Biochemist: The target is a DUF6883 domain-containing protein from Cyanophyceae.

Target sequence: MHQLAVIILNYFSSPDKINKEKTIIVNLLPYVDNAKVDIRKLRDYCLNPDHDDGKHKAHLFSSILGMTADNAEELRQIIFKMIKTHEAKLGRKDKYGQRYTVDFTLKWQNKSAIIRTGWIIENHSKIPKLTTCYPL

Starting nanobody sequence: QVQLVESGGGLVQAGGSLRLSCAASGFTSDPILSAWFRRAPGKEREFVAYIIWSSGRTEYTDSVKGRFTISRDHAKNTVSLQMNSLRPEDTAVYYCAKLGPVLKGYKFYWGQGTRVTVSA

Folding the sequences together gives this model.
């Protein structure tokens, strides 16, 4: 599991003394720097209103945010940025691997939604792969 | 311009409750975490609680566990501290803090503080 260690120092230049350190660990998606977001997962599934399994996700993206398949690359770049600063939640382990979710707020065209991204790290892999993405 | 504004402080009798709130403005993205610290008269500033914004995971200093609850509201972009069963030793100025991503790393932002006085 990749960790973001944060040391909090209570320090002011005027009369306050340096306070004790507090280390806070933010548990990121394991191997987050290796993450893969296949553009087809976004363009052809999550943002595709004609996809049998993805159309409800596409409807949520368009109705809540005005985001469509034409915005897939922008969404891909946003996901890459957000997973590096947002804590991952451990999901189920199954025969394919270990699953995680990473949630973040997306602001798009003066609209806002919490986006859930789903991930799998397959057995014997060090590559998190995006499995799904949708507004909550 | 990033701003943190605390509210909800005041005078309360021991055993009572207060709810502190911290409103954030000027942030372009969610914070990584939000926290409360306090500084009692004659003492150093100490950690009280934090909440990881995305996951909701919390931690508390031992002296407030079971009495204080930190929470966040995504819609209002606020973090709160519910303080129950207050004791005179909880008297302090309470500071909201947030860890936010910036272009090259992270930065801590602090509010001005709100005073809580707990009378015997």
């Amino acid at each position: 599991m990749h960790q973001l260690a944060v040391i909090i120092l209570n320090y002011f230049s005027s009369p306050d003394k340096i306070n004790k350190e507090k280390t806070i660990i933010v548990n990121l998606l394991p191997y987050v720097d290796n993450a893969k977001v296949d553009i087809r997962k976004l363009r052809d599934y999550c943002l595709n209103p004609d996809h049998d399994d993805g159309k409800h996700k596409a409807h949520l993206f368009s109705s809540i945010l005005g985001m469509t398949a034409d915005n897939a690359e922008e969404l891909r770049q946003i996901i890459f940025k957000m997973i590096k600063t947002h804590e991952a939640k451990l999901g189920r382990k199954d025969k394919y691997g270990q699953r995680y979710t990473v949630d973040f707020t997306l602001k798009w065209q003066n609209k806002s939604a919490i986006i859930r991204t789903g991930w799998i790290i397959e057995n014997h892999s060090k590559i998190p792969k995006l499995t799904t993405c949708y507004p909550l | 311009q990033v701003q943190l504004v605390e509210s909800g402080g005041g005078l309360v009798q021991a055993g009572g409750s207060l709810r502190l709130s911290c409103a954030a403005s000027g942030f372009t993205s969610d914070p990584i975490l939000s926290a409360w610290f306090r500084r009692a008269p004659g003492k150093e500033r100490e950690f009280v609680a934090y909440i990881i914004w995305s996951s909701g995971r919390t931690e508390y200093t031992d002296s407030v566990k079971g009495r204080f609850t930190i929470s966040r509201d995504h819609a209002k972009n606020t973090v709160s501290l519910q303080m129950n069963s207050l004791r005179p030793e909880d008297t302090a100025v309470y500071y909201c803090a947030k860890l936010g991503p910036v272009l090259k790393g992270y930065k801590f932002y602090w509010g001005q503080g709100t005073r809580v006085t707990v009378s015997a």

Structural biologist: Every structure here is predicted, and every binding outcome is inferred from those structures rather than measured.

Biochemist: Numbering each chain sequentially, what happens when the nanobody takes Asp30→Ser in CDR1 and Gly100→Ala in CDR3?

Structural biologist: Predicted affinity increases, and this mutant becomes the baseline. Asp30 touches and hydrogen-bonds to target Thr105. In a shifted pose, the smaller, neutral serine rests against target His86 and Thr105, bonding to the histidine and to the threonine's backbone. Position 100 makes no steady contact either way, but the mutations arrive together, so neither can take sole credit.

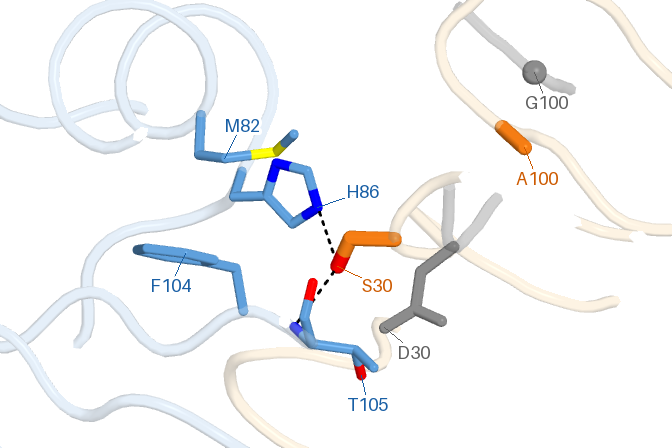
Asp30→Ser and Gly100→Ala, with old side chains in gray, new ones in orange, and target Met82, His86, Phe104 and Thr105 in blue. In every panel, a dashed line is a polar contact in that particular model; the description keeps to bonds found in a majority of the models.

Biochemist: What about Ser55→His, in CDR2?

Structural biologist: A predicted gain, which carries forward. Serine touches and hydrogen-bonds to target Glu87. Histidine bonds to the target backbone at Glu87, Lys89 and Thr101 and lies against Lys89 and Asp103, probably because its ring offers both reach and polar nitrogens. Binder Ser54 also picks up a bond to the backbone of target Asp103, and binder Pro101 meets target Met82.

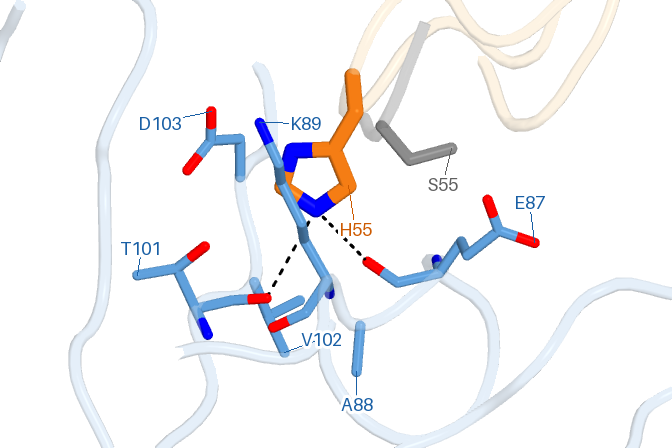
Ser55→His with target Glu87, Lys89, Thr101 and Asp103.

Biochemist: How does Val102→Gln in CDR3 fare?

Structural biologist: Predicted affinity is about the same, so the baseline keeps valine. Both side chains only graze target Lys81, which may be why polarity matters little here. Elsewhere, framework Arg39 and Arg45 gain contacts with target Phe12, while binder Pro101 loses its packing against target Met82.

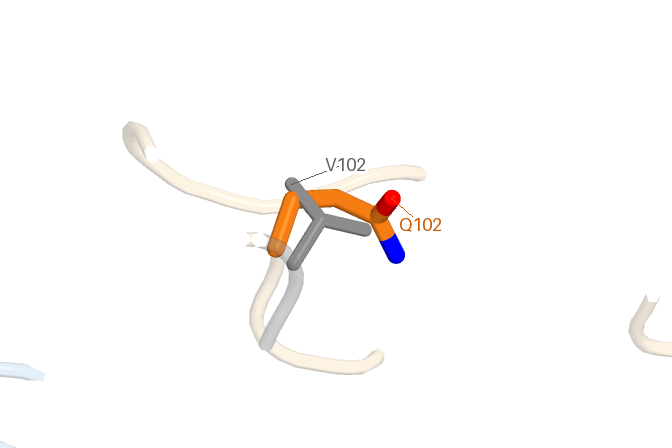
Val102→Gln, with no target residue near enough to be drawn.

Biochemist: And Ser54→Tyr, in CDR2?

Structural biologist: That brings a large predicted loss. Serine hydrogen-bonds to the target backbone at Glu87 and Asp103. The mutant cannot be placed reliably, so its contacts are unknown, but an aromatic ring plausibly lacks room where a small hydroxyl sits so near the backbone.

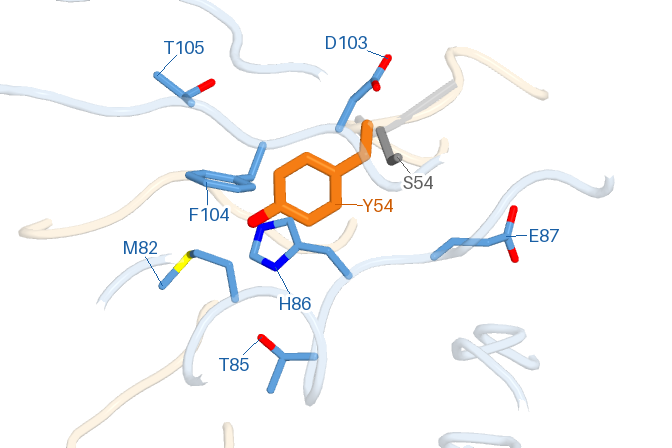
Ser54→Tyr laid onto the baseline pose, with target His86, Glu87, Asp103 and Thr105.

Biochemist: What does Ile52→Val do in the same loop?

Structural biologist: Predicted affinity decreases sharply. Both residues lie against target Glu87, so the contacts don't explain the drop. Valine is one carbon smaller and may fill the space less well.

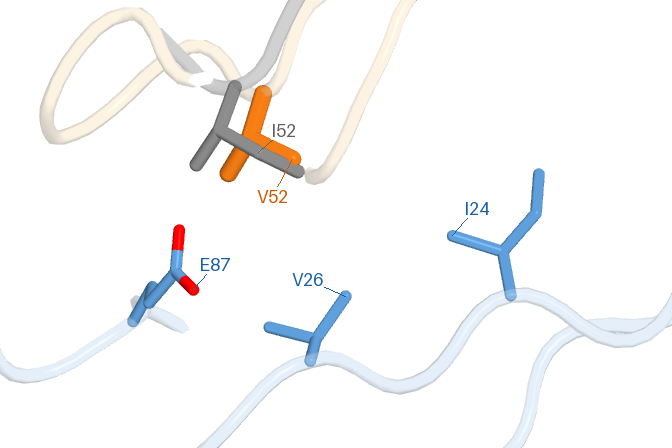
Ile52→Val with target Ile24, Val26 and Glu87.

Biochemist: Suppose Tyr50→Gly in CDR2 comes with Phe108→Ser in CDR3?

Structural biologist: The predicted loss is large. In the baseline, Tyr50 covers target Ile24, and Phe108 covers target Val6 and Ile8. The mutant has no trustworthy pose. Stripping aromatic rings from these hydrophobic residues is a likely cause, though I can't divide the cost between the mutations.

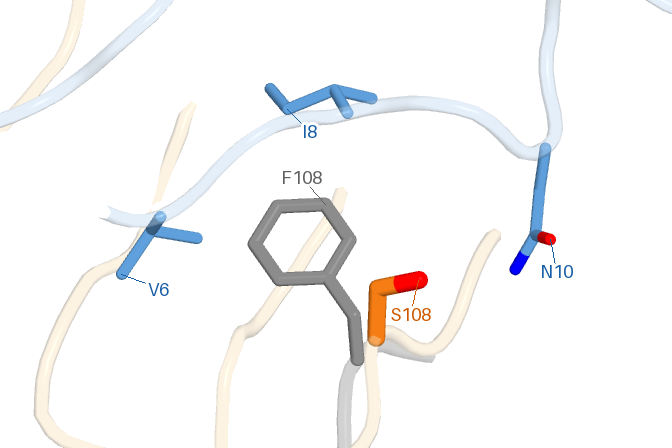
Phe108→Ser laid onto the baseline pose, with target Val6, Ile8 and Asn10.

Biochemist: What comes of pairing Ile32→Gln in CDR1 with His55→Gly?

Structural biologist: Predicted affinity falls steeply. Ile32 normally sits against target Val26 and Thr85, and glutamine makes that position polar, while glycine removes the ring that reaches target Lys89, Thr101 and Asp103. The mutant's placement is uncertain, and either change or both could be responsible.

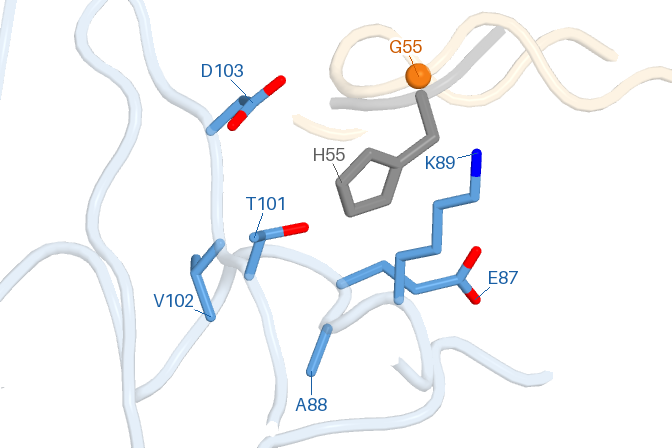
His55→Gly laid onto the baseline pose, with target Glu87, Lys89, Thr101 and Asp103.

Biochemist: How about Ile52→Leu?

Structural biologist: It gives a predicted gain and joins the baseline. Leucine rests on target Glu87 just as isoleucine does, and binder Pro101 loses its packing against target His86, so the contacts offer no clear reason. Isoleucine and valine both branch next to the backbone; leucine branches farther out, which may fit this surface better.

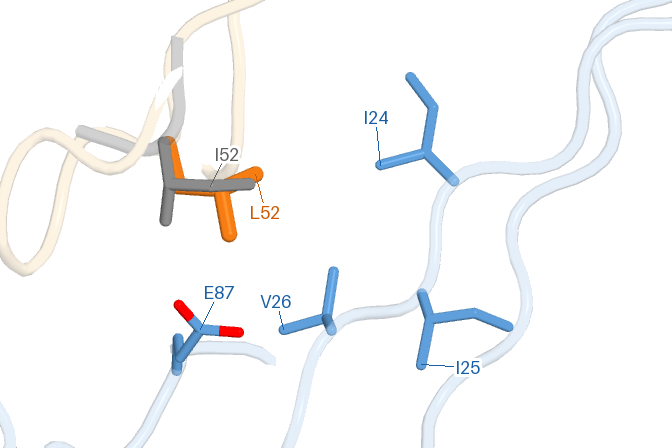
Ile52→Leu with target Ile24, Ile25, Val26 and Glu87.

Biochemist: Back in CDR1, what does Ser30→Tyr do?

Structural biologist: Predicted affinity decreases. Tyrosine spreads across target Met82, Thr105, Leu106 and Lys107, but gives up serine's hydrogen bonds to target His86 and the Thr105 backbone. Binder His55 also loses its bond to the backbone of target Thr101. The wider packing apparently doesn't repay those bonds.

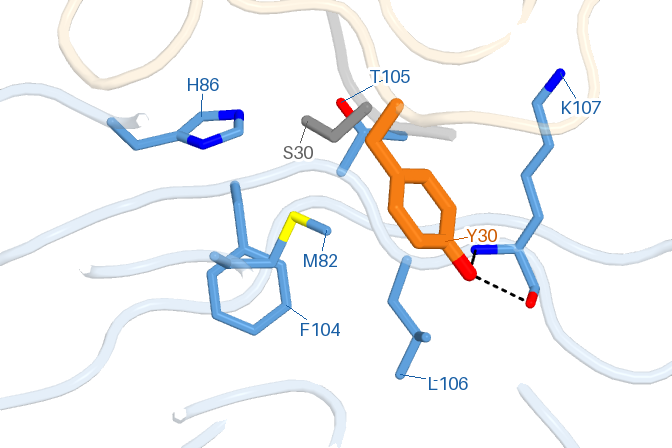
Ser30→Tyr with target Met82, His86, Thr105, Leu106 and Lys107.

Biochemist: And Pro101→Leu, in CDR3?

Structural biologist: Predicted affinity holds roughly level, and proline stays. Proline only brushes target Lys81, Met82, Thr85 and His86, whereas leucine settles against the first three, all helical residues. Other contacts appear too, but the backbones of binder Phe27 and Ser30 lose their bonds to target Lys107 and His86, respectively. The changes may cancel out.

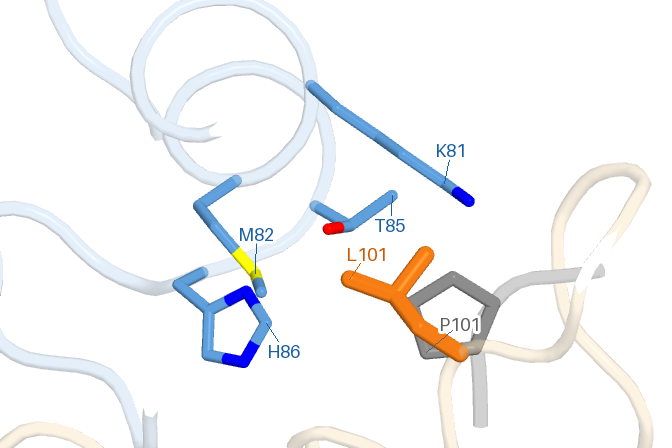
Pro101→Leu with target Lys81, Met82, Thr85 and His86.

Biochemist: What is the result of His55→Asn?

Structural biologist: A large predicted loss. In the current baseline, histidine lies against target Lys89, Thr101 and Asp103 and bonds to both the side chain and backbone of Thr101. Asparagine bonds only to target Glu87. The pose shifts, and binder Ser30 loses its bonds to target His86. Hydrogen-bonding ability alone seems insufficient without the ring's reach and surface.

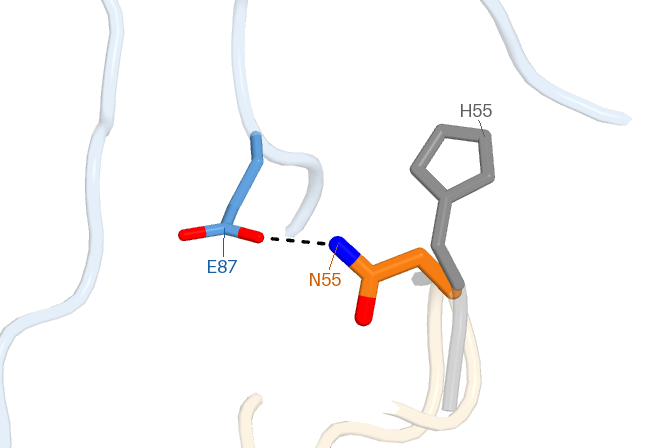
His55→Asn with target Glu87, the baseline binder laid onto the mutant's pose.

Biochemist: Where does Ile32→Thr leave things?

Structural biologist: With a decrease in predicted affinity. Isoleucine now packs against target Thr85; threonine instead bonds to that residue's backbone and touches target Val26. Some contacts form nearby, but binder Glu44 parts from target Phe12, and binder Phe108 from target Val6. A new hydrogen bond may not cover the cost of taking a hydroxyl out of water and disturbing the packing.

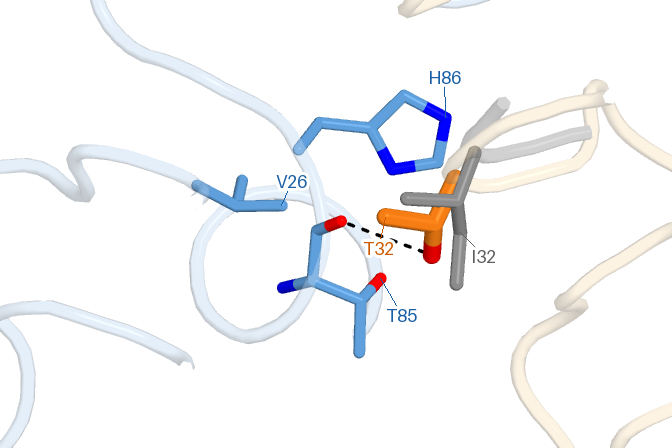
Ile32→Thr with target Val26, Thr85 and His86.

Biochemist: What about Phe27→Tyr in CDR1 together with Leu52→Phe?

Structural biologist: Predicted affinity drops far below the baseline. Phe27 bonds through its backbone to target Lys107, and Leu52 leans on target Glu87, but no dependable pose emerges for the mutant. A ring at 52 might crowd the interface, although the pair leaves the cause unresolved.

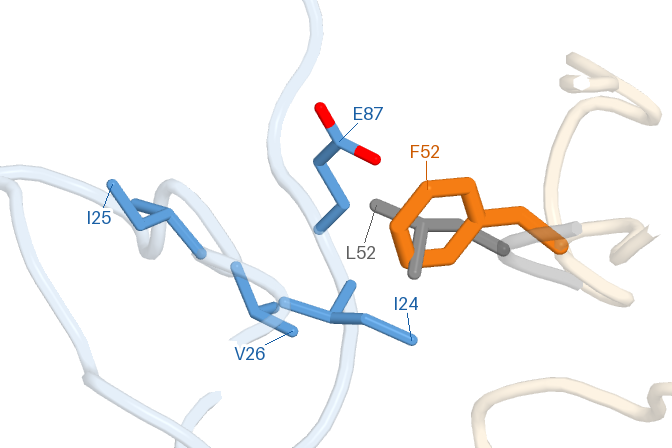
Leu52→Phe with target Ile24, Ile25, Val26 and Glu87.

Biochemist: What if His55→Ser restores the starting residue?

Structural biologist: The reversal causes a large predicted loss. Serine returns to target Glu87, and the contacts with target Lys89, Thr101 and Asp103 disappear. As the pose moves, the backbones of binder Ser30 and Pro31 lose their bonds to target His86. Together with the asparagine mutant, this suggests that His55 also helps keep CDR1 seated.

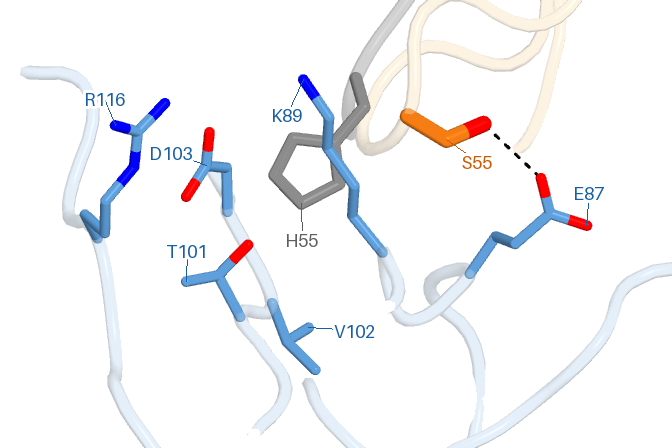
His55→Ser with target Glu87, Lys89, Thr101 and Asp103.

Biochemist: And Ser30→Trp?

Structural biologist: That is a predicted loss. Tryptophan lies on target Thr105, Leu106 and Lys107 without serine's bonds to target His86 and the Thr105 backbone, and binder Phe27 loses its bond to target Lys107. As with tyrosine, bulk seems a poor substitute for close polar contacts.

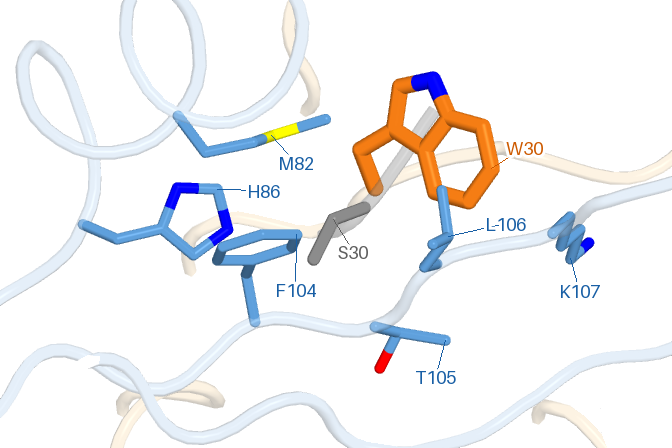
Ser30→Trp with target His86, Thr105, Leu106 and Lys107.

Biochemist: Which design comes out best overall?

Structural biologist: The one carrying Asp30→Ser, Ile52→Leu, Ser55→His and Gly100→Ala. It shows a large predicted gain over the start, and its interface is modelled with confidence.

Final sequence: QVQLVESGGGLVQAGGSLRLSCAASGFTSSPILSAWFRRAPGKEREFVAYILWSHGRTEYTDSVKGRFTISRDHAKNTVSLQMNSLRPEDTAVYYCAKLAPVLKGYKFYWGQGTRVTVSA

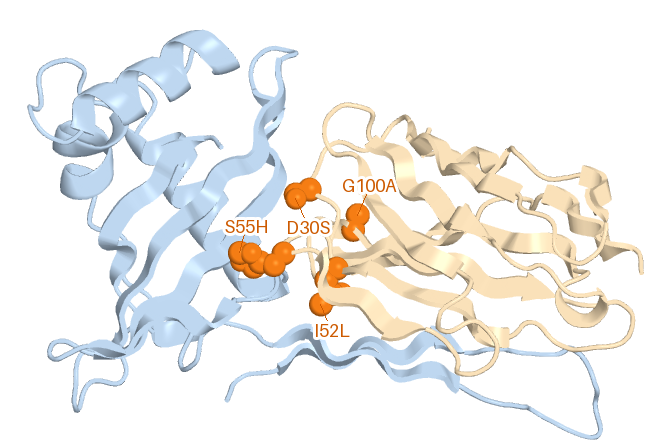
The whole final complex, with the target in pale blue, the binder in pale orange, and side chains that differ from the start as orange spheres.

Biochemist: So what does this target want from a binder?

Structural biologist: The predictions favor a closely fitted CDR2: leucine at 52 against target Glu87, a small serine at 54 bonding to the target backbone, and histidine at 55 reaching target Lys89, Thr101 and Asp103. In CDR1, they favor serine at 30, bonding to target His86 and Thr105, and hydrophobic isoleucine at 32 against target Thr85.

They also support keeping the aromatic Tyr50 on target Ile24 and Phe108 on target Val6 and Ile8, though these are changed only as a pair. Binder Arg57 and Glu59 form modelled salt bridges with target Glu87 and Lys22, respectively, but no mutant tests their worth. Binder positions 101 and 102 each tolerate the one substitution tried, with no predicted benefit.

The predictions argue against bulky rings at binder positions 30 and 54, smaller side chains at 52 and 55, and polar ones at 32, with phenylalanine at 52 also suspect. Extra contacts tend not to raise predicted affinity when they displace the hydrogen bonds around target His86 and Thr105.